The surface that this nanobody covered was mostly beta strand, with a short loop and part of a helix alongside. It belonged to a DUF3592 domain-containing protein from Thermomonas, and it offered a nonpolar patch of alanines and isoleucines, several charged side chains, and backbone groups free to make hydrogen bonds. Every structure and every verdict on binding here came from a prediction of the interface, with no experiment behind it.

The target had this sequence: MLSWIRKWLYALAMLGGLIIAAWWAMQQTSSYTRLEALIQRHPVVADEVGQVSSIRLPFFGYGVDVTDGRMDPNFRVRVVGSKGEGVVRADFVDGAIADAILITPGGHAIPLVIPR

The nanobody began as: DVQLVESGGGLVQPGGSLRLSCAASGRTFSNDPVGWFRQAPGKAREFVVAIIKGFPIEDAVSLEGRFTISRDNAKNTVYLQINSLRPEDTAVYYCASSRSPYYFKYGDSGSYDYWGQGTLVTVSS

Residues were numbered straight along each chain, without an antibody numbering scheme. Two of the binder's loops met the target, CDR2 through K53, F55 and P56, and CDR3 through the stretch from Y102 to Y106. Each trial made one or more replacements in the best design so far, the incumbent, and was judged against it.

Trial 1 made the replacement K53R in CDR2, where the lysine had formed a salt bridge with the target's D99 and rested against its P111. Computed binding went up sharply, and this design became the incumbent. The arginine kept the salt bridge, while the contact with P111 passed to the binder's Y102. Since the charge was unchanged, the gain probably came from geometry: arginine reaches farther, and its flat guanidinium group can offer a carboxylate paired hydrogen bonds.

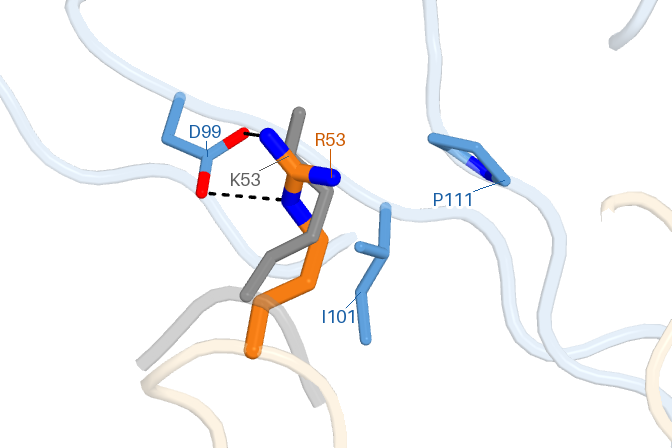
K53R beside target residues D99, I101 and P111, with the old side chain in gray, the new one in orange and the target's residues in blue. In every panel, a dashed line is a polar contact in that particular model; the text counts only contacts that most of the models share.

Trial 2 combined F55I, P56Q and Y102F. The binder's F55 had lain across the target's R89, A90, D91, D99, A100 and I101. Its neighbour P56 had made a backbone hydrogen bond to R89, and Y102 had touched the target's I110 and P111. The variant came out far behind in the prediction and could not be placed reliably on the target. Isoleucine may have covered that broad patch less well than a flat ring, though the other replacements could also have been responsible.

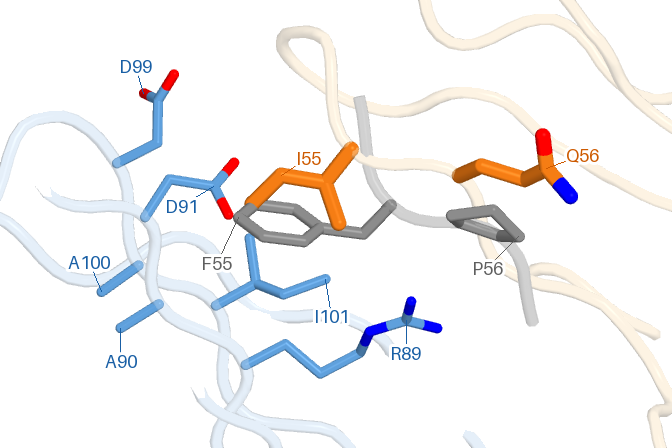
F55I and P56Q with target residues R89 to D91 and D99 to I101.

In trial 3, CDR3 received F104Y, K105S and Y106G. F104 had paired backbone to backbone with the target's A109, K105 had leaned on its H108, and Y106 had covered its I103, G107 and H108. Predicted binding was much weaker, and no dependable arrangement of the complex emerged. Glycine removes a side chain and loosens the backbone, which plausibly unsettled this paired stretch, but its effect was not isolated.

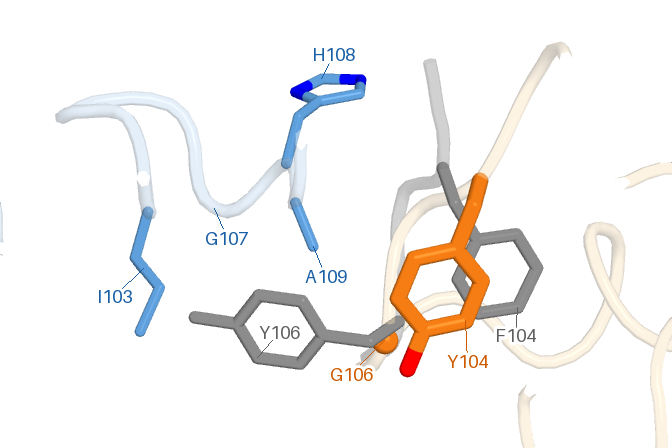
F104Y and Y106G, overlaid on the incumbent's pose, near target residues I103, G107, H108 and A109.

Trial 4 brought together I57T, Y102D and F104V. On the target, I57 had touched I103, Y102 had touched I110 and P111, and F104 had bonded to the backbone of A109. The modelled interaction got far weaker, leaving the new contacts uncertain. All three replacements reduced nonpolar surface, and the aspartate put a charge where a ring had met hydrocarbon, so several causes were possible.

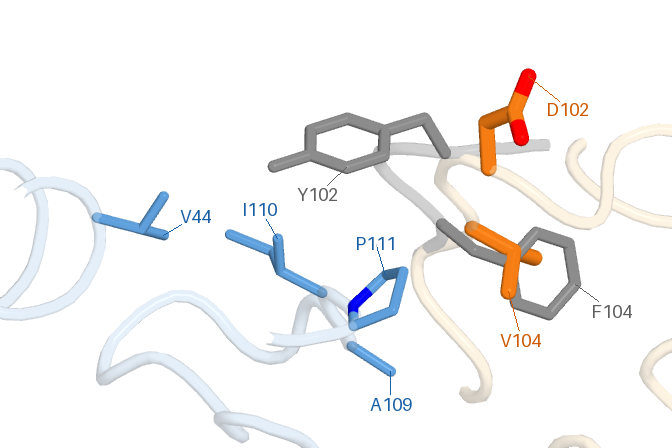
Y102D and F104V, superimposed on the incumbent's pose, with target residues V44, A109, I110 and P111.

Trial 5 made just R53G, at the arginine that had paired with the target's D99. This was predicted to impair binding severely, and the binder no longer had a well-defined position. Here the effect belonged to a single residue. The likeliest reason was the loss of the salt bridge and its surrounding packing, perhaps compounded by a more flexible CDR2.

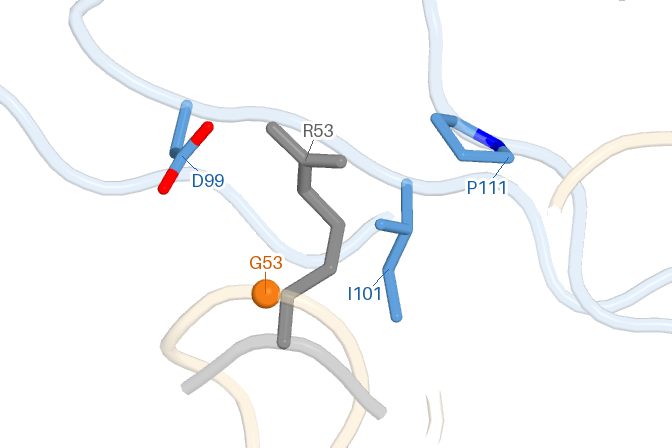
R53G near the target's D99, I101 and P111.

Trial 6 changed three aromatic residues with F55Y, Y102F and F104D. They had met, respectively, the target's patch around A90 and A100, its I110 and P111, and its A109 backbone. Computed binding went down steeply, with no trustworthy pose to inspect. An added hydroxyl might have crowded position 55, or aspartate might have disfavoured an extended backbone at 104, but the contacts could not settle the matter.

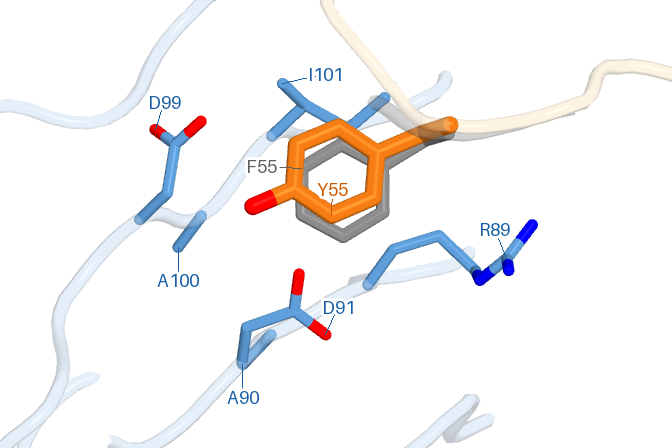
F55Y, laid onto the incumbent's pose, among target residues R89 to D91 and D99 to I101.

Trial 7 introduced F55E, Y102K and K105P. The two rings had covered the target's A90 and A100 patch and its I110 and P111, while the lysine had lain against its H108. In the prediction this design came out a long way behind, and its placement was unresolved. Glutamate could have been repelled by the target's D91 and D99, and proline could have distorted the CDR3 backbone.

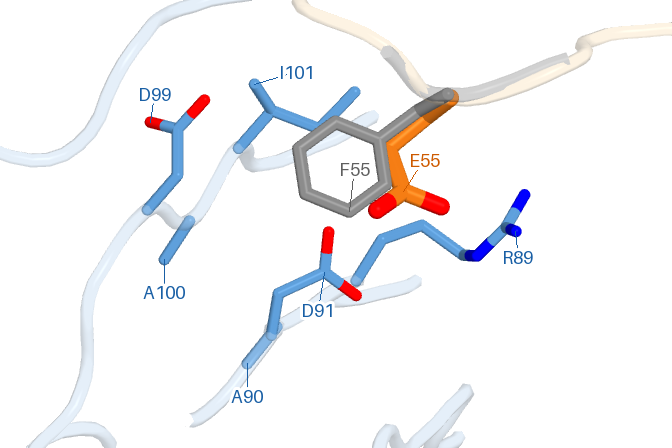
F55E, overlaid on the incumbent's pose, with target residues including R89, D91, D99 and I101.

Trial 8 tried S109P, at a CDR3 serine that had made no lasting contact with the target. Predicted binding was weaker, so the incumbent still carried only K53R. The proline also stayed clear of the target, but the binder's Y102 lost its contact with the target's I110. That suggested an indirect effect, with proline's restricted backbone altering the shape of the loop.

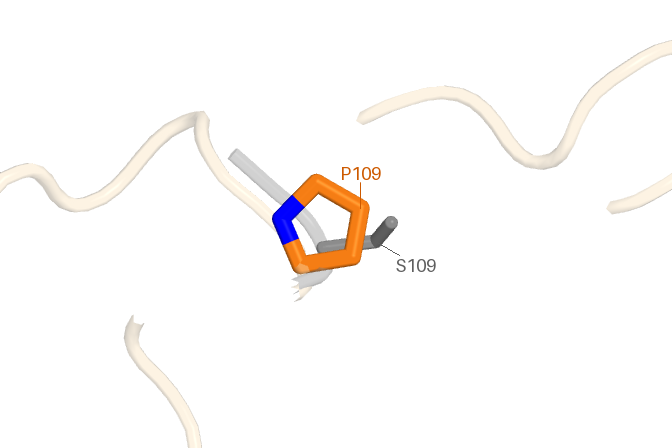
S109P in the binder, with no target residue near enough to be drawn.

Trial 9 made S100N, Y103R and S111E in CDR3. Neither serine had steadily touched the target, whereas Y103 had hydrogen-bonded to the target's E48, on the helix, and rested on its H108 and I110. The modelled interaction got stronger, and all three replacements were carried forward. R103 formed a salt bridge with E48 and kept the contacts with H108 and I110, while N100 and E111 remained outside the interface. Trading a neutral hydrogen bond for a charge pair was the most visible explanation, although the arginine was never tested alone.

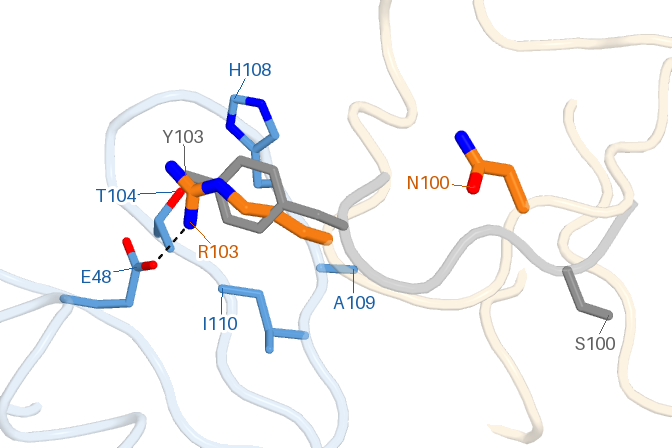
Y103R and S100N with target residues E48, T104, H108, A109 and I110.

Trial 10 applied I52W, F55H and R103T to this new incumbent. I52 had sat against the target's I101 and A109, F55 had covered its usual patch, and R103 had bridged to E48. Together they were predicted to impair binding greatly, and no convincing complex was found. Tryptophan may have been too bulky, histidine too polar, or threonine too short to reach the glutamate.

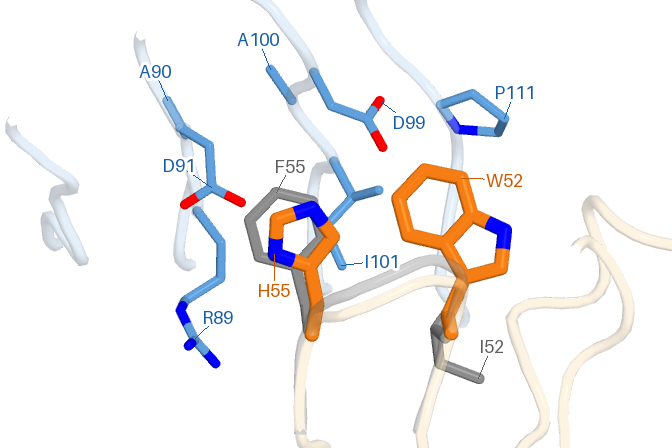
F55H and I52W, superimposed on the incumbent's pose, near target residues including R89, D99, I101 and P111.

Trial 11 turned to F104P, K105T and Y106R. F104 and Y106 had made backbone hydrogen bonds to the target's A109 and G107, with K105 touching its H108 and Y106 also lying over its I103 and H108. Computed binding went far down, and the new contacts could not be assigned. Proline lacks an amide hydrogen and suits strand pairing poorly, though the loss of the tyrosine ring was another candidate.

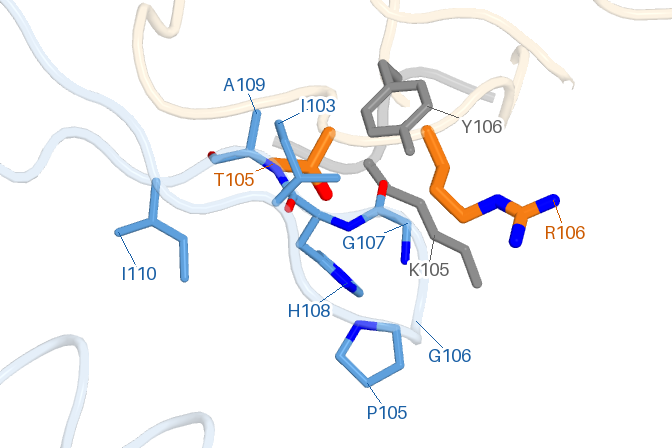
Y106R and K105T, laid onto the incumbent's pose, with target residues I103 and P105 to I110.

Trial 12 comprised R103H, K105T and Y106F. All three old residues had touched the target's H108, with R103 also reaching E48 and I110, and Y106 also reaching I103 and G107. The design came out well behind the incumbent in the prediction, without a reliable binding position. Histidine is shorter than arginine and mostly neutral, so it probably could not sustain the salt bridge. Whether the tyrosine's hydroxyl mattered remained open.

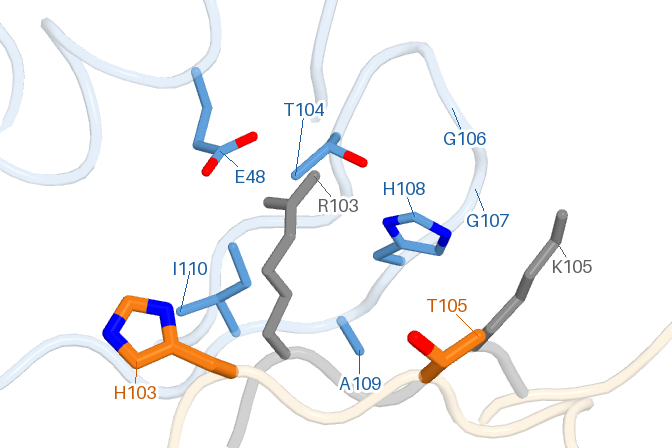
R103H and K105T near target residues including E48, G107, H108 and I110.

Trial 13 spanned all three loops with T28I, F55W and R103G. T28, in CDR1, had no regular partner on the target, F55 had covered the patch around A90 and A100, and R103 had met E48, H108 and I110. Predicted binding was far weaker, and the geometry of the complex was left in doubt. Glycine could supply none of the arginine's side-chain contacts, and tryptophan may have been too large for the phenylalanine's place.

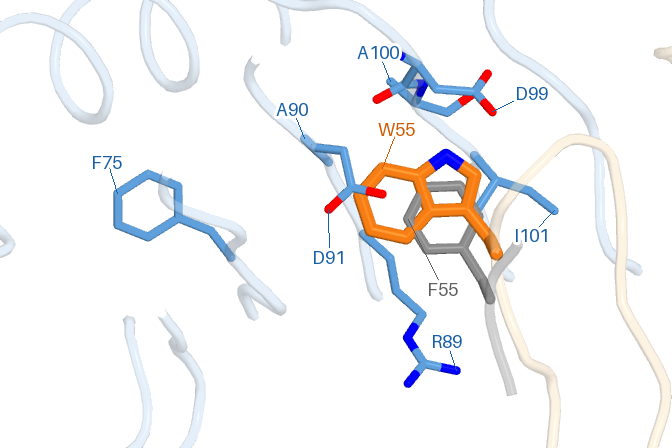
F55W among target residues F75, R89 to D91 and D99 to I101.

Trial 14 combined P56D and E58N in CDR2 with P101V in CDR3. Of the old residues, only P56 had engaged the target, through its backbone hydrogen bond to R89. The set was predicted to improve binding, and it passed into the incumbent. D56 kept that hydrogen bond and added a salt bridge with R89. N58 made no steady contact, V101 just grazed the target's P111, and the binder's Y106 gained a contact with A109. The new charge pair seemed the likeliest contributor, though removing two prolines might also have let the loops settle differently.

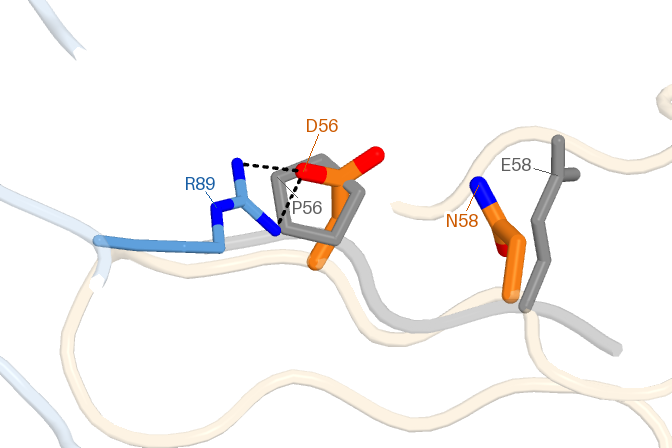
P56D and E58N with the target's R89.

Trial 15 made F55V, D56T and F104G. F55 had spread over the target's A90 and A100 patch, D56 had paired with its R89, and F104 had bonded to its A109 backbone. The modelled interaction got much weaker, and no clear pose remained. Valine offered less surface, threonine had no charge, and glycine made the backbone more mobile, any of which could have contributed.

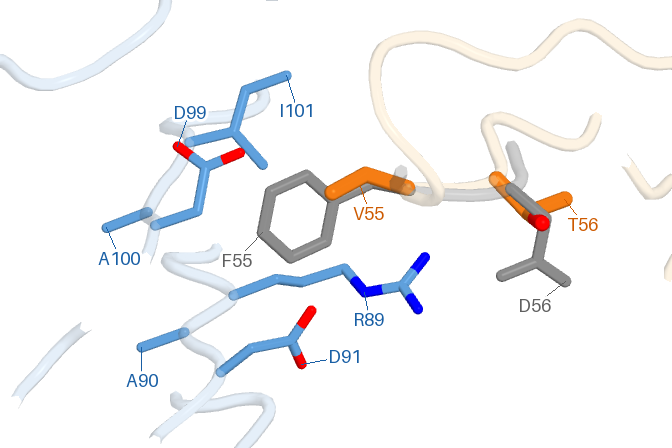
F55V and D56T, overlaid on the incumbent's pose, beside target residues R89 to D91 and D99 to I101.

Trial 16 introduced R53Y, I57A and F104H. In this incumbent, R53 had bridged to the target's D99 and touched its P111, I57 had rested on its I103, and F104 had paired with its A109. Computed binding went down heavily, with the binder's position uncertain. Losing the positive charge fitted the earlier result with glycine at 53, although the other two replacements may have shared the blame.

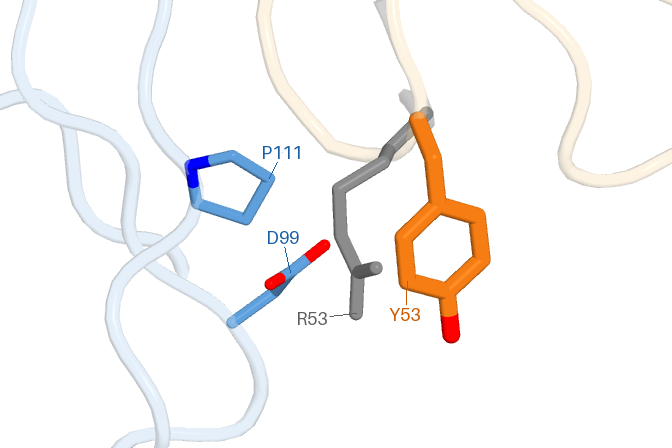
R53Y, superimposed on the incumbent's pose, with target residues D99 and P111.

Trial 17 made Y106R alone. The tyrosine had lain against the target's I103, G107, H108 and A109 and formed a backbone hydrogen bond with G107. The variant came out far behind in the prediction, and its contacts could not be read with confidence. This site apparently preferred the tyrosine ring to a flexible, charged chain, which suggested that the same replacement could have been enough to explain trial 11.

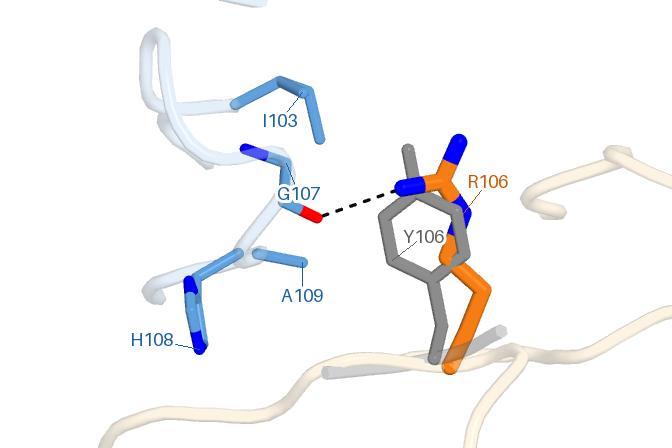
Y106R beside target residues I103, G107, H108 and A109.

The best design overall was therefore the one from trial 14, carrying K53R, P56D, E58N, S100N, P101V, Y103R and S111E. Its predicted binding was far stronger than that of the starting nanobody, and its interface was modelled with confidence.

Its sequence was: DVQLVESGGGLVQPGGSLRLSCAASGRTFSNDPVGWFRQAPGKAREFVVAIIRGFDINDAVSLEGRFTISRDNAKNTVYLQINSLRPEDTAVYYCASSRNVYRFKYGDSGEYDYWGQGTLVTVSS

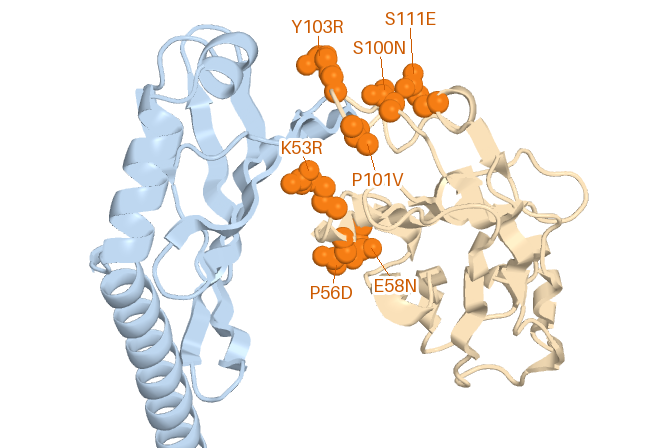
The whole final complex, with the target in pale blue, the binder in pale orange and the side chains that differ from the start as orange spheres.

What the predictions favoured on this target was a nonpolar core accompanied by matched charges. The binder's F55 covered the patch around the target's A90 and A100, its I52 and I57 met the target's I101 and I103, and its F104 and Y106 paired with the backbone of A109 and G107, with K105 resting on H108. Around these, the preferred design placed arginine at 53 opposite D99, aspartate at 56 opposite R89, and arginine at 103 opposite E48. Single replacements supported arginine at 53 and tyrosine at 106, while the case for the other positions rested on contacts and combined changes.

The changes to avoid were stripping the side chain from 53, putting arginine at 106, and placing proline at the binder's 109, even though it lay outside the interface. Every design that altered F55 or F104 also fell far behind, although neither was changed alone. On the whole, the predictions favoured keeping those rings and the backbone pairing intact while giving the target's nearby charges an opposite charge within reach.